A binder for this site on the bacterial ribonuclease VapC has to cover a patch of hydrophobic side chains, spread over helices and loops, while accommodating the positive and negative charges beside it. Burying nonpolar surface is generally favorable, but stripping water from a charge or a backbone amide is costly unless the binder supplies a partner.

Target sequence: MTEYLLDTNIWIGLARGEAGLQKRLQGLRVSQVHCCSVVRGELEFGARKSQRVEANLSGFARLLAPFDSAPFDDGAAARYGVIRAVLEAAGTPIGANDLMIAAVALARDWVVVSRNAREFIRVPGLRVEVW

Starting nanobody: QVQLQESGGGLVQAGDSLRLSCTTSGSDFSKYIFGWFRQAPGEEREFGASISVFGITNYADSVKGRFTISRDNAKNTVYLQMNSLKAEDTAVYYCAADGSISTTAPGNYAYWGQGTQVTVSS

Predicted complex (target, then binder):
Amino acid sequence: MTEYLLDTNIWIGLARGEAGLQKRLQGLRVSQVHCCSVVRGELEFGARKSQRVEANLSGFARLLAPFDSAPFDDGAAARYGVIRAVLEAAGTPIGANDLMIAAVALARDWVVVSRNAREFIRVPGLRVEVW
Amino acid sequence: QVQLQESGGGLVQAGDSLRLSCTTSGSDFSKYIFGWFRQAPGEEREFGASISVFGITNYADSVKGRFTISRDNAKNTVYLQMNSLKAEDTAVYYCAADGSISTTAPGNYAYWGQGTQVTVSS
């Protein structure tokens, strides 16, 4: 059964109630859909920079409550090192947070879902979907 | 692993309102979709309403505009507000739950309550 790690921009779209994203989740089980601590950090930052800090924090808390959030643990750290070495040797680095998100997904054999796969597709062995 | 118990049924007159409650026990209330189904004597169990893990609602045409499903994750409770009741709303009402993010199919619900009787007299 395929499992998905949703990038920050997907959670933002879901918080806005975008019907296309809800349709993509149709038929999936809650256990197939994941967040991670790096993504949560990006959502927290975005909410705290917004003009509606408390409303956005509460909204993300409610949205994320059904779903597990994977830590950046030692298994992810091992994948991070491999990915970073490969990407730097190839001259195609990606953003630091995207690198950590990719590492979590590789360690767990999850598909990364994003609105923009441009950086994620550079990661060897990572399965990526655009929703 | 989820146990469901309905309450709030009873005898009412046509045009009245009634609110059903479905209390859950066990863990992970927030991870479930919930639905209300109903079964009149001699009939098959029929979809009434559902509410997804995101709070998105769906209704059968026969109840749309009259019934409202809601959930309170803090109280582990699902509600069905039934307004403008008609004789044809007479049925046993069942609360159901499933681990899908979203489904409208009656056969996809894994967990069921025992039901509560609603009788609408004209």
């Amino acid at each position: 059964m395929t499992e998905y790690l949703l990038d920050t921009n997907i959670w933002i779209g879901l918080a806005r109630g975008e019907a296309g994203l809800q349709k993509r989740l149709q038929g999936l089980r809650v256990s197939q859909v994941h967040c991670c601590s790096v993504v949560r950090g990006e959502l927290e930052f975005g909410a705290r920079k917004s003009q509606r800090v408390e409303a956005n924090l509460s909204g993300f808390a409610r949205l994320l409550a059904p779903f597990d959030s994977a830590p950046f643990d030692d298994g992810a750290a091992a994948r991070y090192g491999v990915i970073r070495a490969v990407l730097e040797a190839a001259g195609t680095p990606i953003g630091a947070n995207d690198l950590m998100i990719a590492a979590v997904a590789l360690a767990r054999d999850w598909v990364v879902v994003s609105r923009n796969a441009r950086e994620f597709i550079r990661v060897p062995g990572l399965r990526v979907e655009v929703w | 692993q989820v146990q469901l118990q309905e309450s709030g049924g009873g005898l009412v007159q046509a045009g009245d309102s009634l609110r059903l409650s479905c209390t859950t026990s066990g863990s992970d209330f927030s991870k479930y979709i919930f639905g209300w189904f109903r079964q009149a004597p001699g009939e098959e169990r029929e979809f009434g309403a559902s509410i997804s893990v995101f709070g998105i609602t769906n209704y059968a045409d026969s109840v749309k505009g009259r019934f409202t499903i809601s959930r309170d994750n803090a109280k582990n409770t699902v509600y069905l507000q039934m307004n403008s009741l008609k004789a044809e709303d007479t049925a046993v009402y069942y609360c159901a739950a499933d681990g899908s993010i979203s489904t409208t199919a009656p056969g996809n619900y894994a967990y069921w309550g025992q039901g509560t009787q609603v009788t609408v007299s004209s």

Residues are numbered sequentially along each chain, not by an antibody scheme. All structures, and all verdicts on whether a swap helps or hurts binding, come from computation rather than measurement. Each step modifies the parent sequence, meaning the best design so far.

## Step 1: K31W/F54I

The binder's K31, in CDR1, lies against target V30 and P66 and forms a salt bridge with D68. Its F54, in CDR2, touches target L25, L63 and F67. The double swap comes out behind in the prediction, with no reliably placed complex. Losing either the charge or the phenyl ring could be responsible.

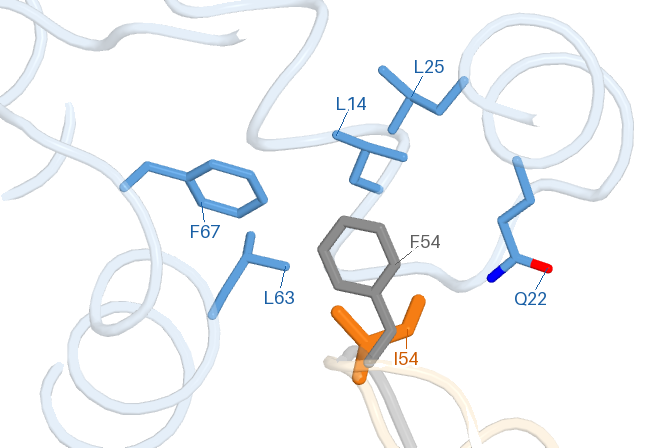
F54I laid onto the parent's pose near target L25, L63 and F67, with the old side chain gray, the new one orange and target residues blue. In every panel, a dashed line is a polar contact in that particular model; the discussion ignores those that don't recur across predictions.

## Step 2: I101L

In CDR3, I101 nestles among target L25, L28, R29 and V30, and its backbone hydrogen-bonds to that of L28. Leucine comes out behind, and the model cannot settle on a binding arrangement. Since the two residues are isomers, shape probably matters here.

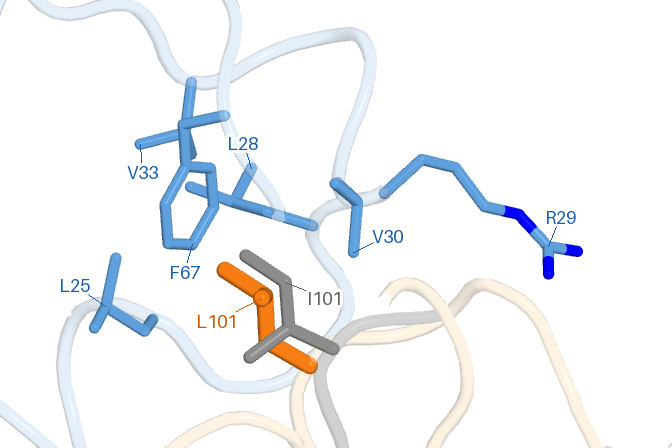
I101L among target L25, L28, R29, V30, V33 and F67.

## Step 3: S30R

S30 of CDR1 only grazes target A65 and P66. The prediction puts arginine ahead, and S30R enters the parent sequence. R30 rests against target A65, so the gain plausibly comes from a longer side chain reaching surface that serine leaves uncovered.

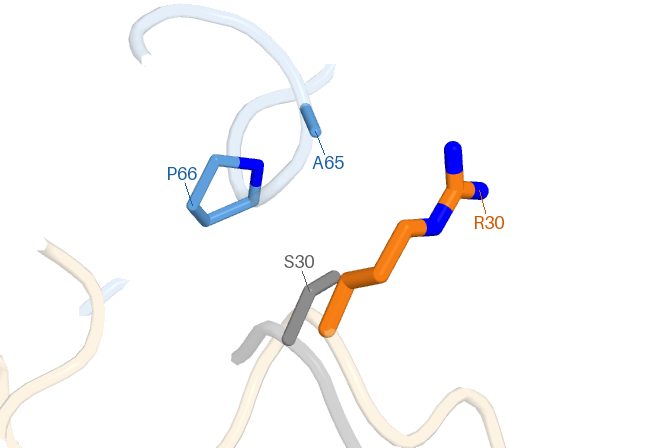
S30R beside target A65 and P66.

## Step 4: S100A

In CDR3, S100 hydrogen-bonds to target R29. Alanine comes out ahead and is kept. A100 merely brushes target L28, R29 and V30, while binder K31 contacts target V30, as it does in the starting design. The lost hydrogen bond may have been worth less than the cost of desolvating the hydroxyl.

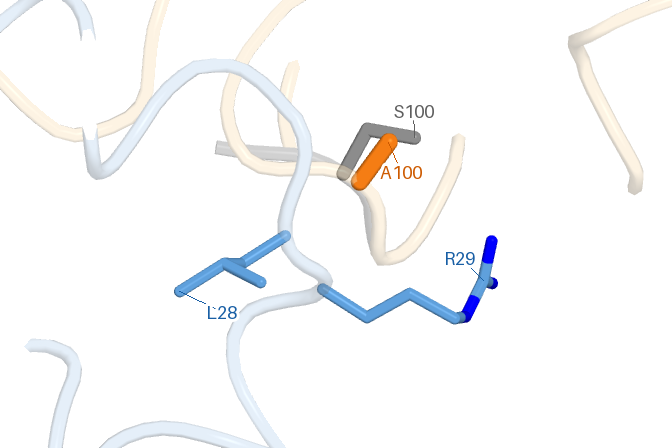
S100A next to target L28 and R29.

## Step 5: I101L

This swap returns in the updated parent, where I101 touches target F67 as well as L25, L28, R29 and V30. It comes out far behind in the prediction. L101 keeps all these neighbors and the backbone bond to L28, so the contacts do not explain the loss. Isoleucine's branch near the backbone may fit better or steady the loop.

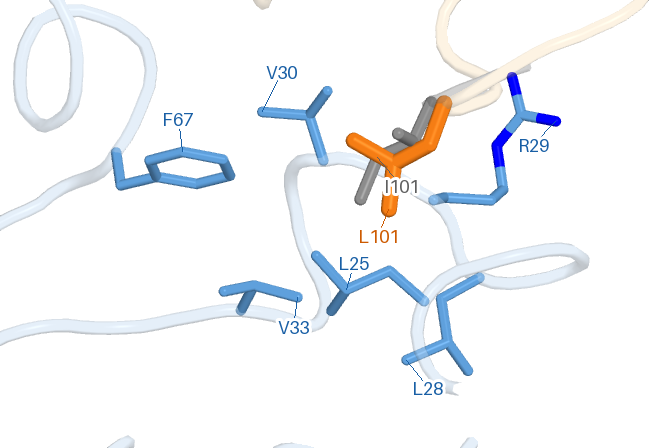
I101L surrounded by target L25, L28, R29, V30, V33 and F67.

## Step 6: G99Q/I101Q

G99 of CDR3 makes a backbone-to-backbone hydrogen bond with target V30, and I101 sits in its hydrophobic niche, bonded to target L28. With two glutamines, the design falls far behind and has no dependable modelled position. A polar amide among nonpolar groups and the loss of glycine are both plausible causes.

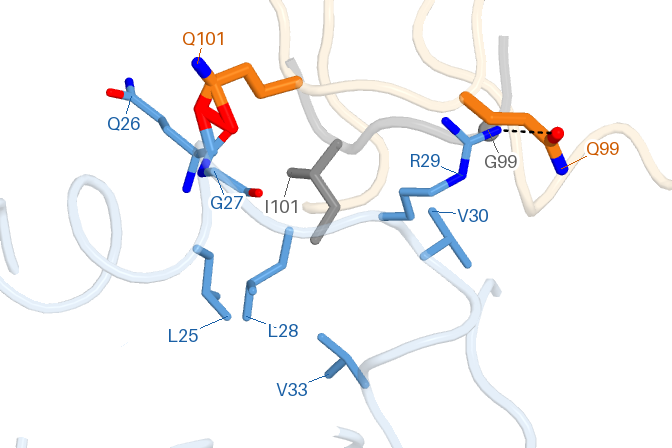
G99Q/I101Q along the target stretch from L25 to V30.

## Step 7: A100E

The parent's A100 makes only glancing contact with target L28, R29 and V30. Glutamate comes out far behind, and no convincing complex emerges. A nearby arginine does not guarantee a useful salt bridge, perhaps because the carboxylate cannot reach it at a suitable angle.

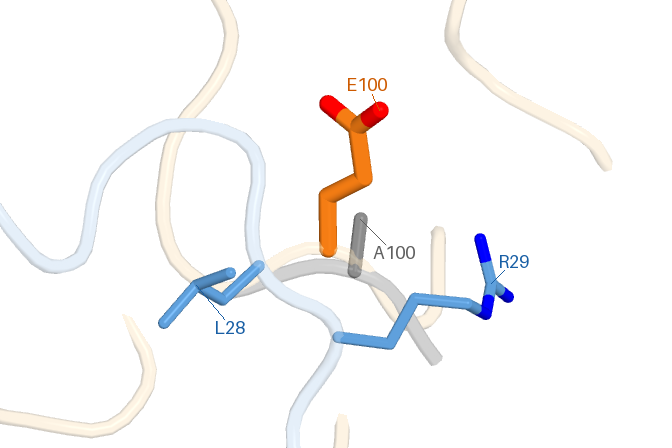
A100E near target L28 and R29.

## Step 8: G99D

Here G99, the backbone partner of target V30, changes alone. The prediction leaves aspartate far behind, with the binder's placement uncertain. Glycine may be needed for its small size or for backbone angles that other residues adopt poorly.

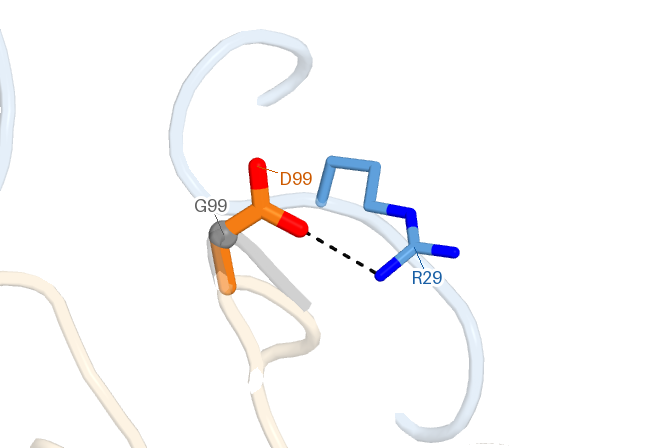
G99D beside target R29.

## Step 9: A100T

Threonine adds a hydroxyl and a methyl branch to A100, which skims target L28, R29 and V30. The variant comes out far behind. T100 does gain contact with target G27, but its branching may strain the loop between the two backbone hydrogen bonds.

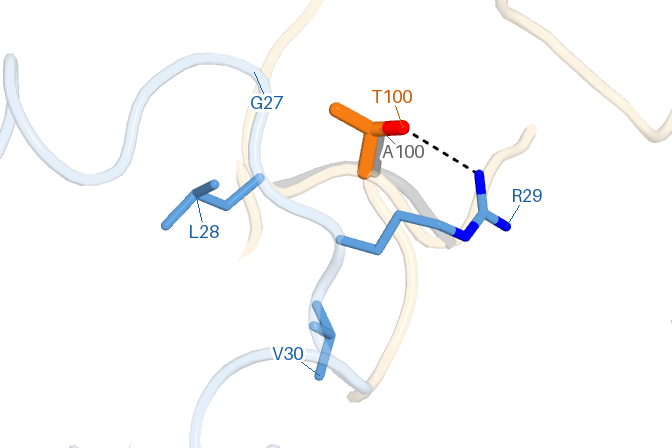
A100T with target G27, L28, R29 and V30.

## Step 10: K31R/A105R

Binder K31 touches target V30 and P66 and pairs with D68, whereas A105 in CDR3 has no lasting target contact. Together the arginines come out behind in the prediction. R31 reproduces the lysine's interactions and R105 finds no steady partner, so the contacts neither explain the loss nor assign it to one swap.

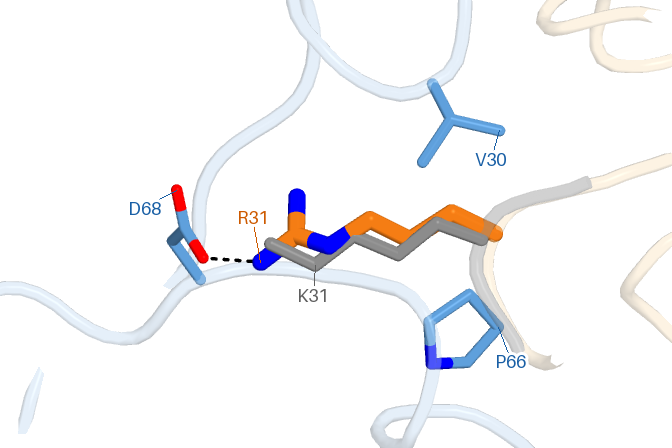
K31R near target V30, P66 and D68.

## Step 11: A100Y

Tyrosine brings a ring to A100, at the fringe of target L28, R29 and V30. It comes out behind, although Y100 lies against target G27 and R29. Alanine seems to suit this loop best, but size alone cannot be the reason, since tyrosine costs less than the smaller threonine.

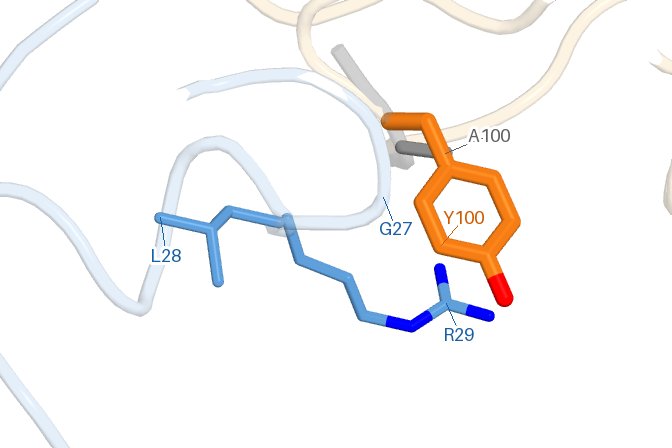
A100Y alongside target G27, L28 and R29.

## Step 12: P106S

P106 of CDR3 makes no persistent contact with the target. Serine comes out ahead in the prediction and joins R30 and A100 in the parent sequence. S106 has no steady target partner either, so any explanation is indirect: removing proline's constraint might let CDR3 settle more comfortably.

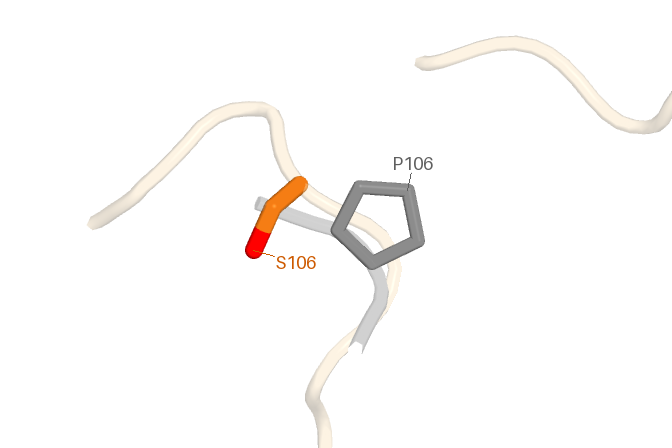
P106S, with no target residue close enough to be drawn.

## Step 13: F54V

The ring of binder F54 meets target L25, L63 and F67. With valine, the design lands far behind, and the position no longer holds any stable contact. Valine is hydrophobic too, but apparently too short to reach this patch.

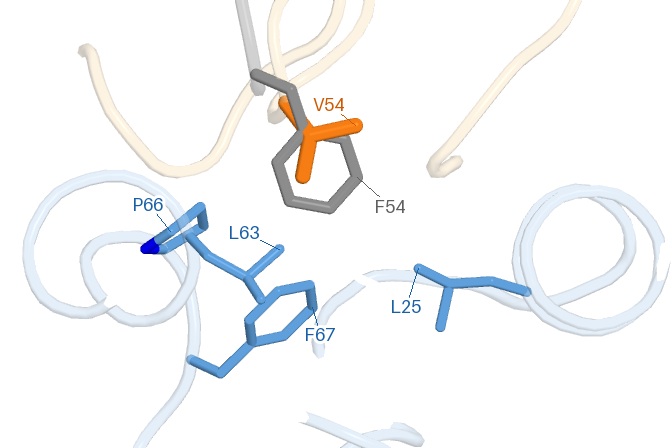
F54V facing target L25, L63, P66 and F67.

## Step 14: D98N

In CDR3, D98 forms a salt bridge with target R29. Asparagine comes out far behind, and the model yields no trustworthy arrangement. Because the swap removes the charge while nearly preserving the shape, the ion pair is probably an important anchor.

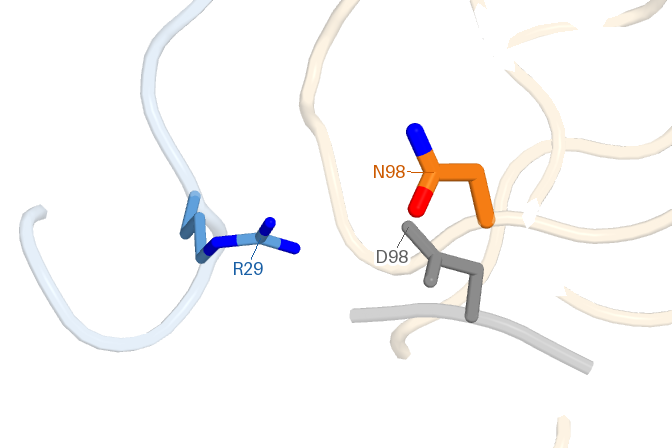
D98N next to target R29.

## Step 15: G99L

Leucine replaces the binder glycine whose backbone bonds to target V30. The prediction places it far behind. That bond survives, and binder K31 picks up contact with target P66, so lost contacts are not the explanation. With both aspartate and leucine disfavored, having a side chain here at all may be the problem.

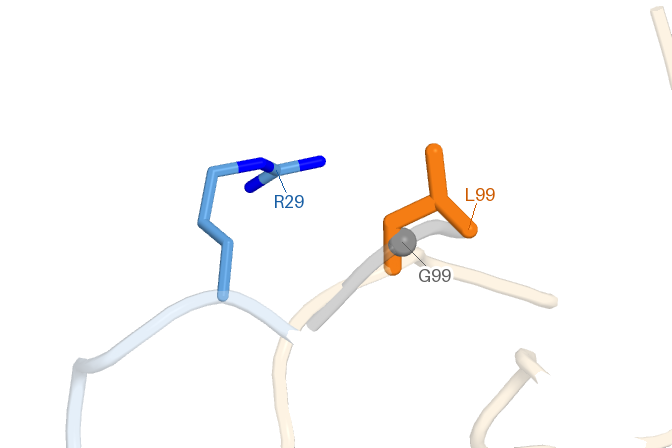
G99L beside target R29.

## Step 16: K31I/A100Y

In the parent, K31 touches target V30 and pairs with D68, while A100 lightly meets target L28, R29 and V30. The combination comes out far behind. I31 keeps V30 but loses the salt bridge, Y100 contacts target G27 and R29, and binder I101 gains target V33. A100Y alone costs less, on an earlier parent, which suggests that losing the lysine adds to the penalty.

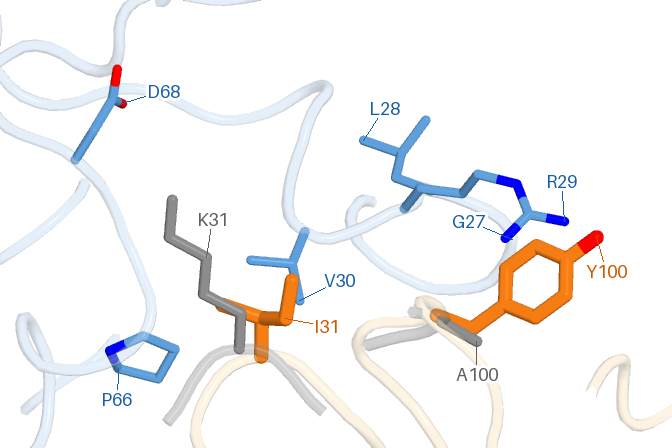
K31I/A100Y with target G27, L28, R29, V30, P66 and D68.

## Step 17: N58T/S102G

N58 in CDR2 has no regular target contact, and S102 in CDR3 leans on target Q26. This pair comes out ahead in the prediction, and both swaps are kept. T58 still lacks a steady partner, and G102 only grazes Q26. Extra backbone freedom beside binder I101 might help, but the contacts show no clear cause, and neither swap can be credited alone.

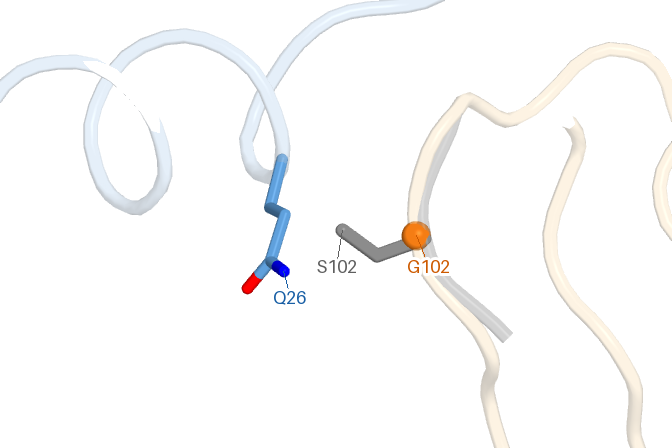
S102G near target Q26.

## Step 18: K31F

Phenylalanine replaces binder K31, which lies along target V30 and P66 and pairs with D68. It comes out far behind, without a reliable modelled complex, and the parent sequence stands. Lysine probably suits this spot because it offers both a nonpolar stem and a charged tip, and a phenyl ring cannot replace the charge.

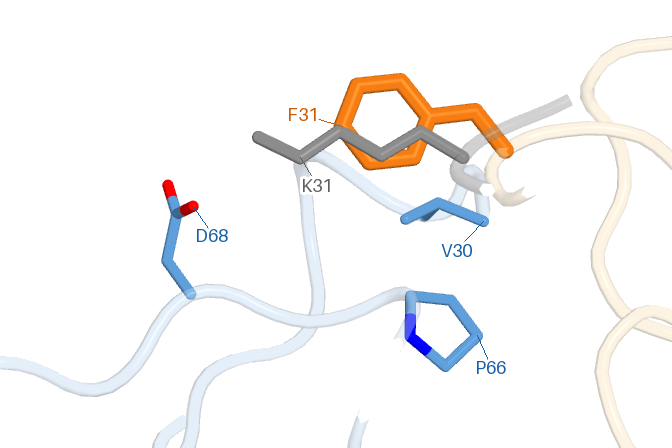
K31F beside target V30, P66 and D68.

## What the target wants

The best design overall comes from step 17 and carries S30R/N58T/S100A/S102G/P106S. It comes out far ahead of the starting nanobody in the prediction, with a confidently modelled interface.

Final sequence: QVQLQESGGGLVQAGDSLRLSCTTSGSDFRKYIFGWFRQAPGEEREFGASISVFGITTYADSVKGRFTISRDNAKNTVYLQMNSLKAEDTAVYYCAADGAIGTTASGNYAYWGQGTQVTVSS

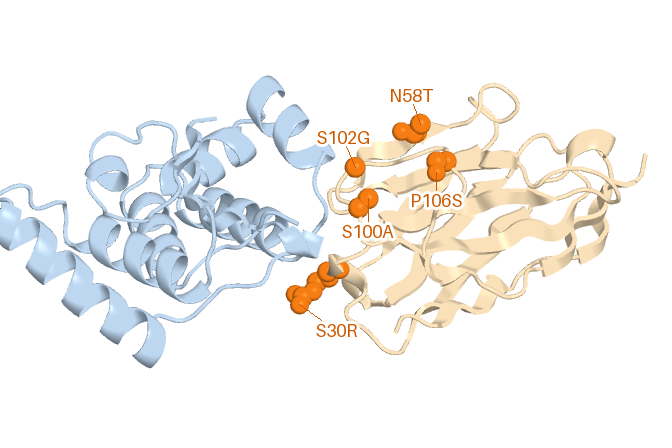
The whole final complex, with the target pale blue, the binder pale orange and side chains that differ from the start as orange spheres.

The predictions favor a CDR3 that pairs its backbone with the target loop, through binder G99 to target V30 and binder I101 to target L28. Among the residues tried, glycine is preferred at 99, alanine at 100 and isoleucine at 101. The hydrophobic patch around target L25, L63 and F67 is covered by that isoleucine and by a large aromatic side chain at binder position 54. Binder R30 and V53 extend the packing to target A65 and P66, respectively.

The predictions also favor matching both charges, with aspartate at binder 98 for target R29 and lysine at binder 31 for target D68. They argue against neutralizing either, shortening F54, giving position 99 a side chain, enlarging A100, or treating leucine as equivalent to I101. The predicted gains come from positions at the edge of the interface or outside it, with these central residues left intact.